# A nanobody against a bacterial Rieske domain-containing protein

Target sequence: MGMDRHMDQRPGRMGRRSFLDYLFGTGLAALAGAMLYPILHYLVPPKVKEVTASSVVAAKAGDLAPNAGKIVAFGGKPAIVLRTPEGEVRAFTAVCTHLACTVQYRADFKHVWCACHDGHYDLHGQVLAGPPPRPLEEFKVTVKDDDVIISRG

Starting nanobody: QVQLVESGGGSVQPGESLRLSCQASGRIDGIFSTAWYRQAPGKQRELVARIFSSGFEVYGDSAWGRFTISRDNTRNTVYLQMTSLNVEDTAVYYCNGILLVDPETGEIEEYWGRGTQVTVSS

Predicted structure:
Amino acid sequence: MGMDRHMDQRPGRMGRRSFLDYLFGTGLAALAGAMLYPILHYLVPPKVKEVTASSVVAAKAGDLAPNAGKIVAFGGKPAIVLRTPEGEVRAFTAVCTHLACTVQYRADFKHVWCACHDGHYDLHGQVLAGPPPRPLEEFKVTVKDDDVIISRG
Amino acid sequence: QVQLVESGGGSVQPGESLRLSCQASGRIDGIFSTAWYRQAPGKQRELVARIFSSGFEVYGDSAWGRFTISRDNTRNTVYLQMTSLNVEDTAVYYCNGILLVDPETGEIEEYWGRGTQVTVSS
């Protein structure tokens, strides 16, 4: 491609300038699209069906042994579903009220434990020991057709 | 790199007392709970008592107010004081330690001692 020729009008020919303008324009559009796509994707959150998911099937009742617990996702946060040694099924947030670590059920302790800072909660979600300042939020449990269903009360 | 060494086991008569010791060594920074478990022949291992770094204590059903767990931090030792022993207390007693590996994630590691035999003969 030689040195750019002066921009003058010469009838009847497709100028090198017109072709380059087209390539430049389409390239700029592609670059703009490539820059805008991640920006818009980042700024526009994905649609979330959280309004229709007021409950979740957390477990099969037959799979939840006495003195055991399970972590499930509920409303985008962890929940803990447990069956007491006496067989009662209960559910709570699994987000520790101290600094938001995920709690676990310990069958050997027979209660809920946050290992991060040694937080202890009883089977009603009440603080037994350690730094947690308040109880775990309890969720409603319904057992239907062997499904353990948890919902906000 | 945490080692737990039990001692104090032996043979005693019903009604007598015995004190077990569990000494921790190695990388013991971060151990935040220590426990005693026991396993009788033909039975599953069961919790006897656990003490946490917070001072919170948990007792298993087998302890029934007869056993007391305690800690001496200056010796890195946890004790199990057993009183009013009976033949059903005959078992291998194991020390267990829970080490907090990562306080931000709550990741832990558990360690076990080799066990010490306690025999209560009638």

The site on this Rieske protein centers on strand residue Trp113, with Arg106, Asp118 and His120 also on strands, and Asp108 and Phe109 in a loop. It offers aromatic surface mixed with both kinds of charge.

All structures and outcomes here are computed predictions, not assay results. Numbering is sequential along each chain and follows no antibody scheme. Each step makes its swaps in the parent, the best nanobody so far, whose binding loops are CDR1, CDR2 and CDR3.

## Around target Trp113

Problem 1. What follows from swapping Phe52 to Tyr in CDR2?

Solution. The design ranks far worse and is dropped. Phe52 lies against target Phe109, Trp113, Asp118 and His120, whereas the variant cannot be placed reliably. The added hydroxyl may not fit among them.

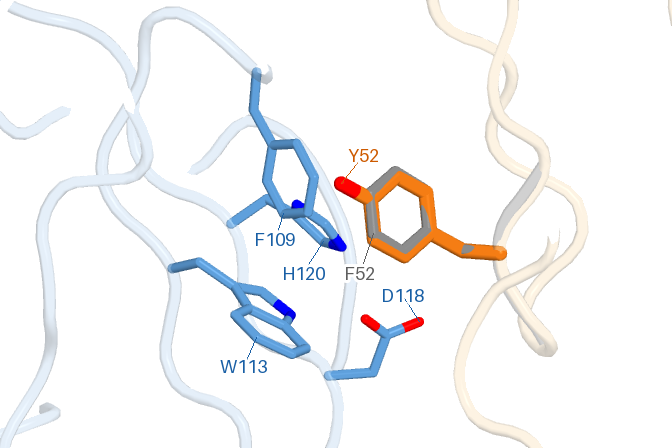
Phe52 (gray) to Tyr (orange), overlaid on the parent's pose, with target Phe109, Trp113, Asp118 and His120 (blue). These views use one predicted model apiece and draw its polar contacts as dashes; the description keeps to bonds found in a majority of the models.

Problem 2. How do Phe32 to Gln in CDR1 and Ile108 to Thr in CDR3 fare?

Solution. Predicted binding is greatly improved, and this becomes the parent. Both old side chains rest on target Trp113. Gln32 instead hydrogen-bonds to the target's Ala115 backbone while staying against Asp118, and Thr108 only grazes the surface. Polar groups may suit this edge, though neither swap is tested alone.

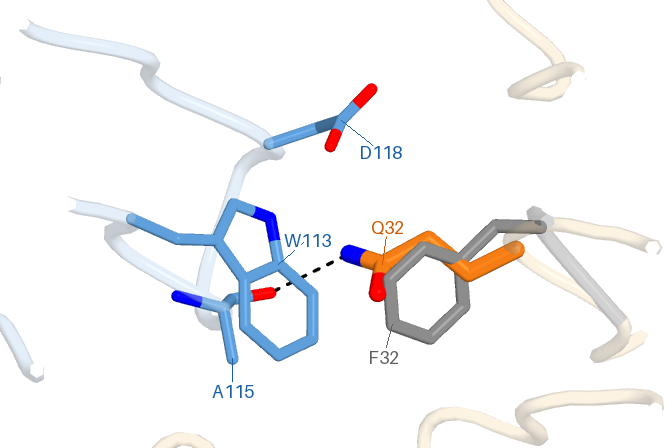
Phe32 to Gln, with target Trp113, Ala115 and Asp118.

## Target Asp118 and the surrounding strands

Problem 3. What is the effect of Ser54 to Arg with Phe56 to Lys, both in CDR2?

Solution. The predicted effect is positive, and both carry forward. Ser54's hydrogen bond to target Asp118 gives way to one from Arg54's backbone, and the arginine lies along target Asp118 and Pro131. Lys56 keeps target His120 but loses Ala129. Binder Arg50 gains a salt bridge to target Asp108, while Gln32's hydrogen bond and binder Asp61's salt bridge go. Positive charge plausibly suits the aspartate's surroundings.

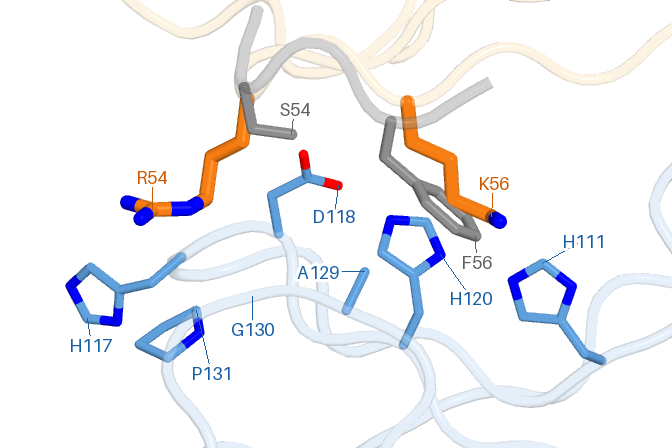
Ser54 to Arg and Phe56 to Lys, with target Asp118, His120, Ala129 and Pro131.

Problem 4. What about Arg54 to Lys, plus Leu100 to Met in CDR3?

Solution. Predicted binding is much weaker, so the parent stays. Met100 meets target Ala115 and Cys116 as leucine does. Lys54 touches target His117 but loses Pro131 and the backbone bond to Asp118, suggesting that charge alone is insufficient, although methionine may contribute.

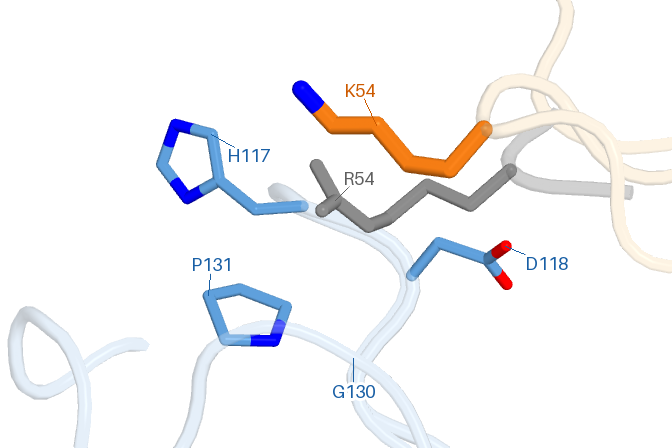
Arg54 to Lys, with target His117, Asp118 and Pro131.

Problem 5. How does Phe52 to Met compare with the parent?

Solution. It ranks worse and is discarded. Methionine retains target Phe109, Trp113 and Asp118 but misses His120, and binder Tyr37 loses its hydrogen bond to target Asp108. A flexible chain probably fills this aromatic patch less well than a flat ring.

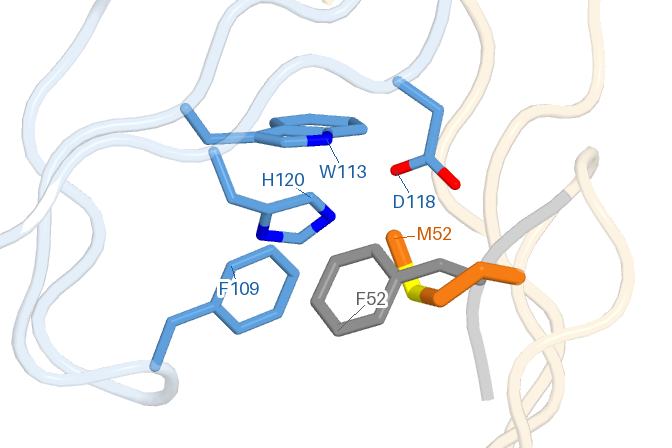
Phe52 to Met, with target Phe109, Trp113, Asp118 and His120.

Problem 6. What happens with Gln32 to Met and, in CDR3, Ile98 to Glu?

Solution. Predicted binding is reduced, and neither is kept. Both positions still touch target Trp113. Glu98 forms a salt bridge with target Arg106, but binder Glu110 loses its own, so the acids may compete. Hydrogen bonds from binder Thr105 and Thr108 to target Thr102 and Gln104 also disappear.

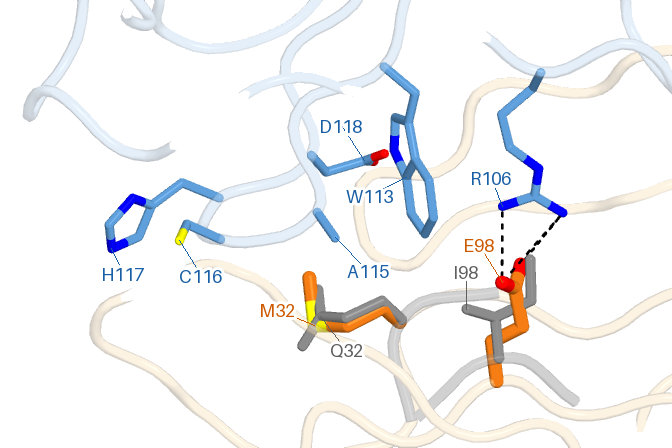
Gln32 to Met and Ile98 to Glu, with target Arg106, Trp113 and Asp118.

Problem 7. Where does Phe52 to Ile with Ser53 to Arg, in CDR2, rank?

Solution. It ranks far worse, leaving the parent in place. The well-surrounded ring is removed along with a serine that only skims target Asp118. No dependable pose emerges, so contacts cannot apportion the loss.

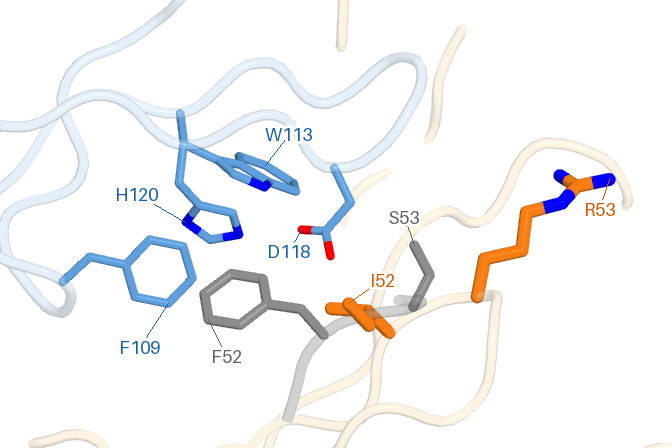
Phe52 to Ile and Ser53 to Arg, with target Phe109, Trp113, Asp118 and His120.

## Target Arg106 and the cysteine-bearing loops

Problem 8. What comes of Ser53 to Tyr together with Glu110 to Trp in CDR3?

Solution. The predicted effect is strongly negative, and both are dropped. Tyr53 adds contact with target His117 and Asp118, but Trp110 merely leans on target Arg106, where glutamate makes a salt bridge. Losing that charge pair is a likely cost, possibly compounded by bulk.

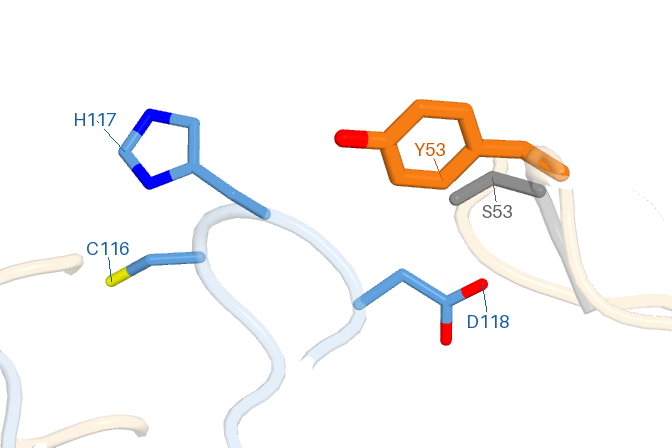
Ser53 to Tyr, with target Cys116, His117 and Asp118.

Problem 9. How do Arg54 to Asp and, in CDR3, Gly106 to Phe perform?

Solution. Predicted binding is sharply reduced, and the parent stands. The variant has no trustworthy placement. Asp54 might repel target Asp118, and phenylalanine might crowd target Cys101, Thr102 and Cys116, which Gly106 just brushes.

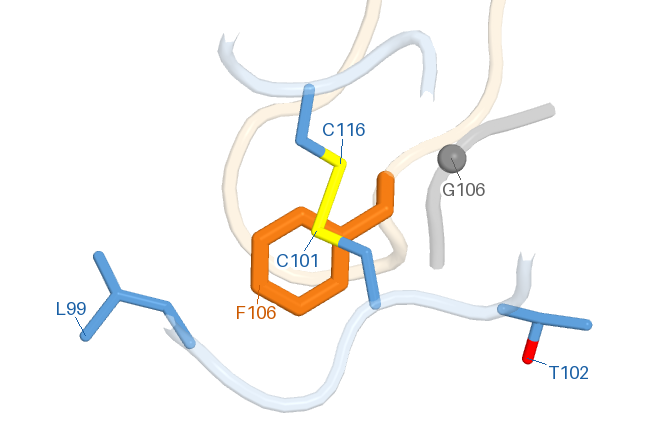
Gly106 to Phe, with target Leu99, Cys101, Thr102 and Cys116.

Problem 10. What does Glu110 to Asp do alone?

Solution. Predicted binding is stronger, making this the parent. The salt bridge to target Arg106 persists, while binder Ile98 gains contact with that arginine and binder Tyr37 settles against target Asp108. The shorter acid may draw the surfaces closer.

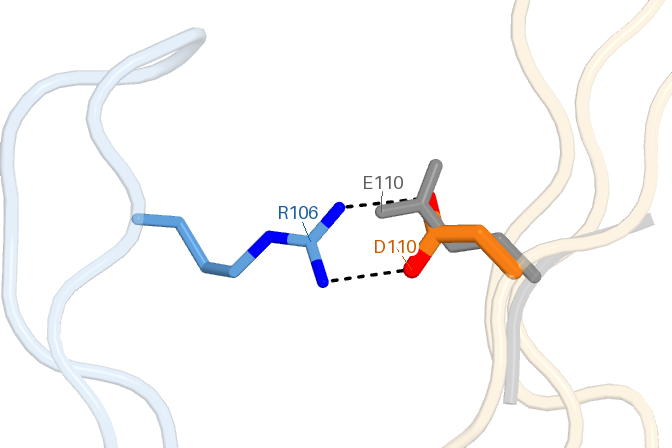
Glu110 to Asp, with target Arg106.

Problem 11. What results from Glu104 to Arg in CDR3?

Solution. Predicted binding is essentially unchanged, and the parent is retained. Either side chain scarcely reaches target Cys101, which probably explains why reversing the charge matters little.

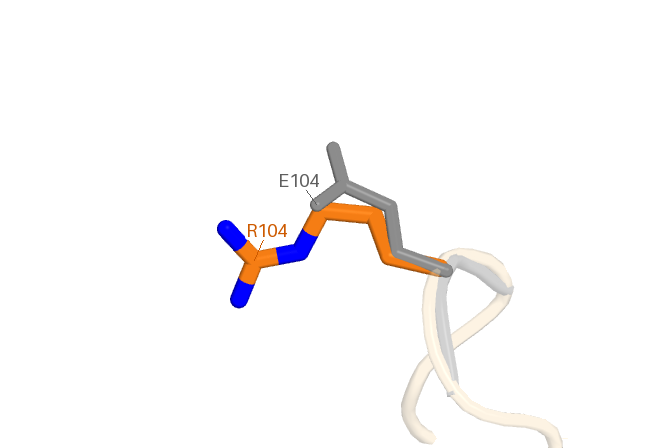
Glu104 to Arg, with no target residue close enough to draw.

## The CDR2 face, from target Pro131 to Phe109

Problem 12. How does Arg54 to Ser combine with Thr108 to Val?

Solution. The pair ranks far worse and is set aside. Ser54 hydrogen-bonds to target Asp118 but does not reach Pro131. Val108 touches target Trp113 but, lacking a hydroxyl, gives up threonine's bond to target Gln104. Either loss could matter.

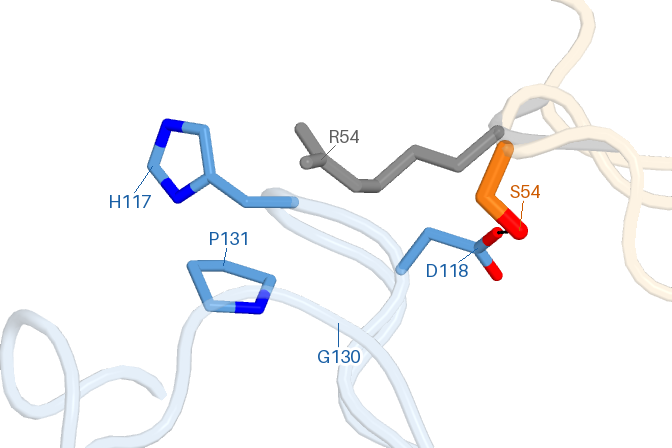
Arg54 to Ser, with target His117, Asp118 and Pro131.

Problem 13. What about Ser53 to Lys with Arg54 to Glu?

Solution. Predicted binding is weaker, so neither carries forward. Lys53, like serine, hardly meets target Asp118. Glu54 keeps the backbone bond to that aspartate but loses target Pro131 and brings like charges together, a probable penalty.

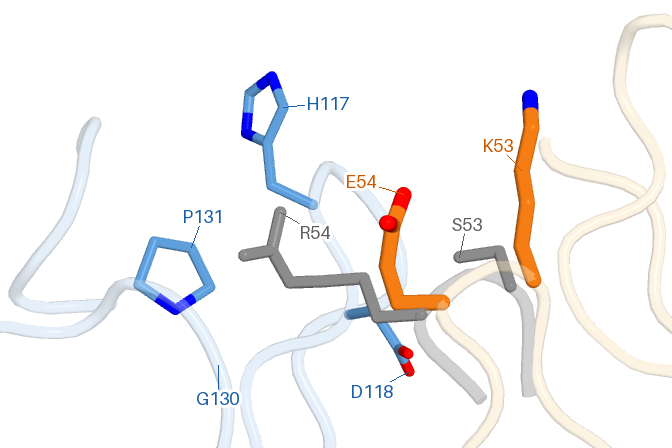
Ser53 to Lys and Arg54 to Glu, with target His117, Asp118 and Pro131.

Problem 14. What is the effect of Phe52 to Ser?

Solution. The predicted effect is negative, and Phe52 stays. Serine hydrogen-bonds to target Asp118 but abandons Phe109, Trp113 and His120. The polar bond apparently cannot repay the lost aromatic contact.

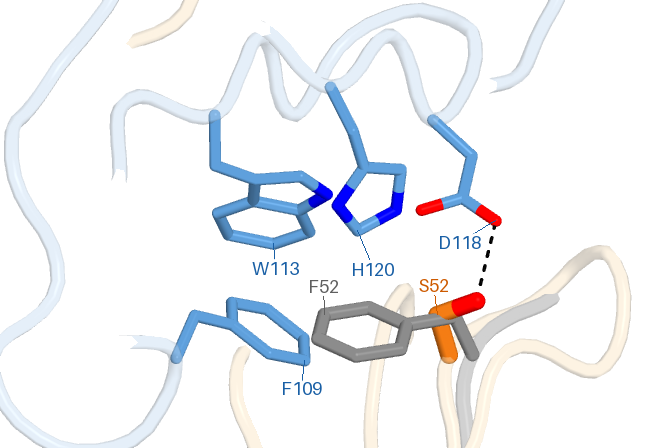
Phe52 to Ser, with target Phe109, Trp113, Asp118 and His120.

Problem 15. How does Arg54 to Asn fare by itself?

Solution. Predicted binding is greatly reduced, and the swap is discarded. Asparagine hydrogen-bonds to target Asp118, but the backbone bond and the contact with target Pro131 vanish, and binder Lys56 leaves target His120. This step isolates position 54 and suggests that arginine's reach and charge help seat CDR2.

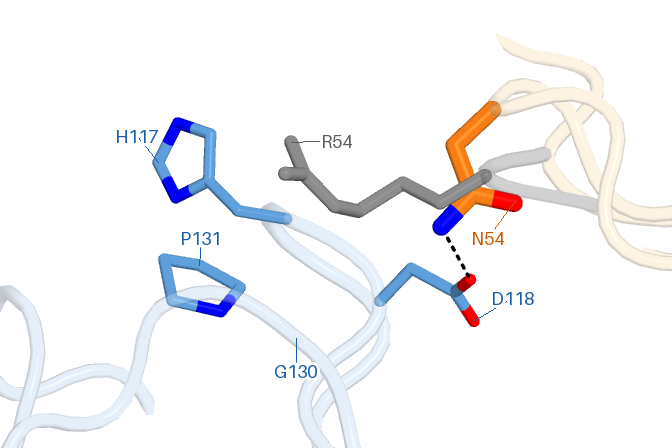
Arg54 to Asn, with target His117, Asp118 and Pro131.

Problem 16. Where does Val58 to Arg, in CDR2, rank?

Solution. It ranks worse and is not kept. Arginine preserves valine's contact with target Phe109 and adds hydrogen bonds to the target backbone at Asp108 and Phe109. However, binder Ser33, Tyr37 and Lys56 lose packing, so accommodating it may shift the wider interface.

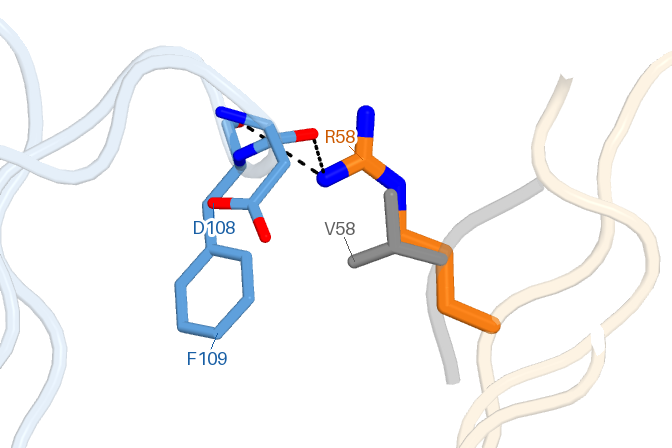
Val58 to Arg, with target Asp108 and Phe109.

Problem 17. What follows from Phe52 to Arg with Leu100 to Phe?

Solution. Predicted binding is far weaker, and the parent remains. Phe100 keeps leucine's partners, target Ala115 and Cys116. Arg52 trades the aromatic contacts for a salt bridge with target Asp118, while binder Arg54 loses its hold there, perhaps displaced by the newcomer.

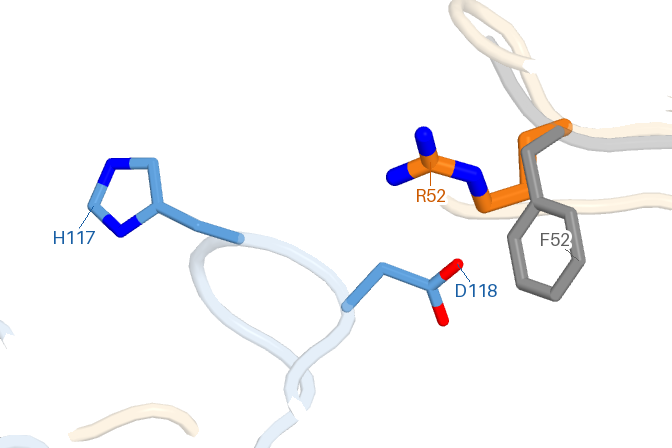
Phe52 to Arg, with the parent overlaid on the new pose, beside target His117 and Asp118.

Problem 18. What do Ser53 to Lys and Glu57 to Ile do in CDR2?

Solution. The design ranks about level with the parent, which stays. Position 53 still only skims target Asp118, and neither residue at 57 makes lasting contact. This tolerance points to Glu54 as the likelier cost in step 13.

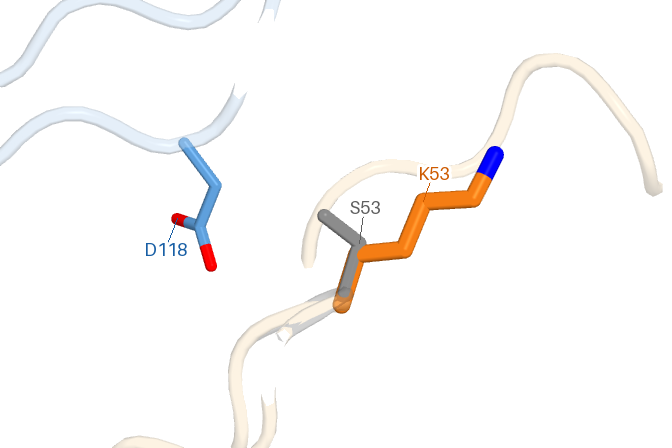
Ser53 to Lys, with target Asp118.

## The whole interface

The best design comes from step 10: QVQLVESGGGSVQPGESLRLSCQASGRIDGIQSTAWYRQAPGKQRELVARIFSRGKEVYGDSAWGRFTISRDNTRNTVYLQMTSLNVEDTAVYYCNGILLVDPETGETEDYWGRGTQVTVSS

It carries Phe32 to Gln, Ser54 to Arg, Phe56 to Lys, Ile108 to Thr and Glu110 to Asp. It ranks far better than the start, and its interface is predicted with confidence.

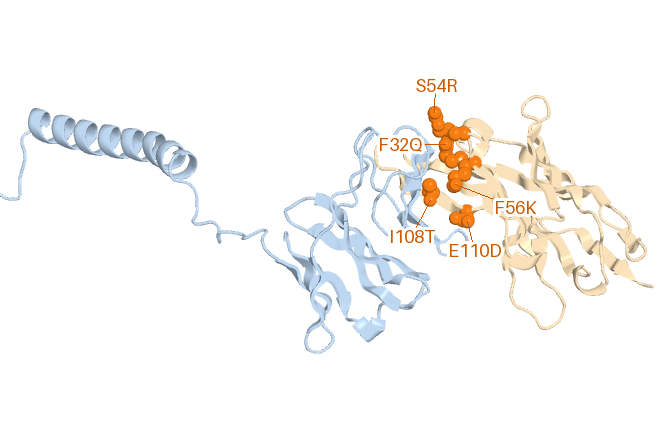
The final complex, with the target pale blue, the binder pale orange and changed side chains as orange spheres.

The predictions favor a plain phenyl ring at binder position 52, against target Phe109, Trp113 and His120, and arginine at binder 54, spanning target Asp118 and Pro131. Every variant that replaces either ranks worse. They also favor a short acid at binder 110 for target Arg106. Polar Gln32 and Thr108 and positive Lys56 are supported only as members of paired swaps. Binder Tyr37 and Arg50 hold target Asp108, though neither is varied.

The predictions argue against adding a rival charge for an already engaged partner, trading aromatic contact for a polar bond, or gaining hydrogen bonds at the expense of packing elsewhere.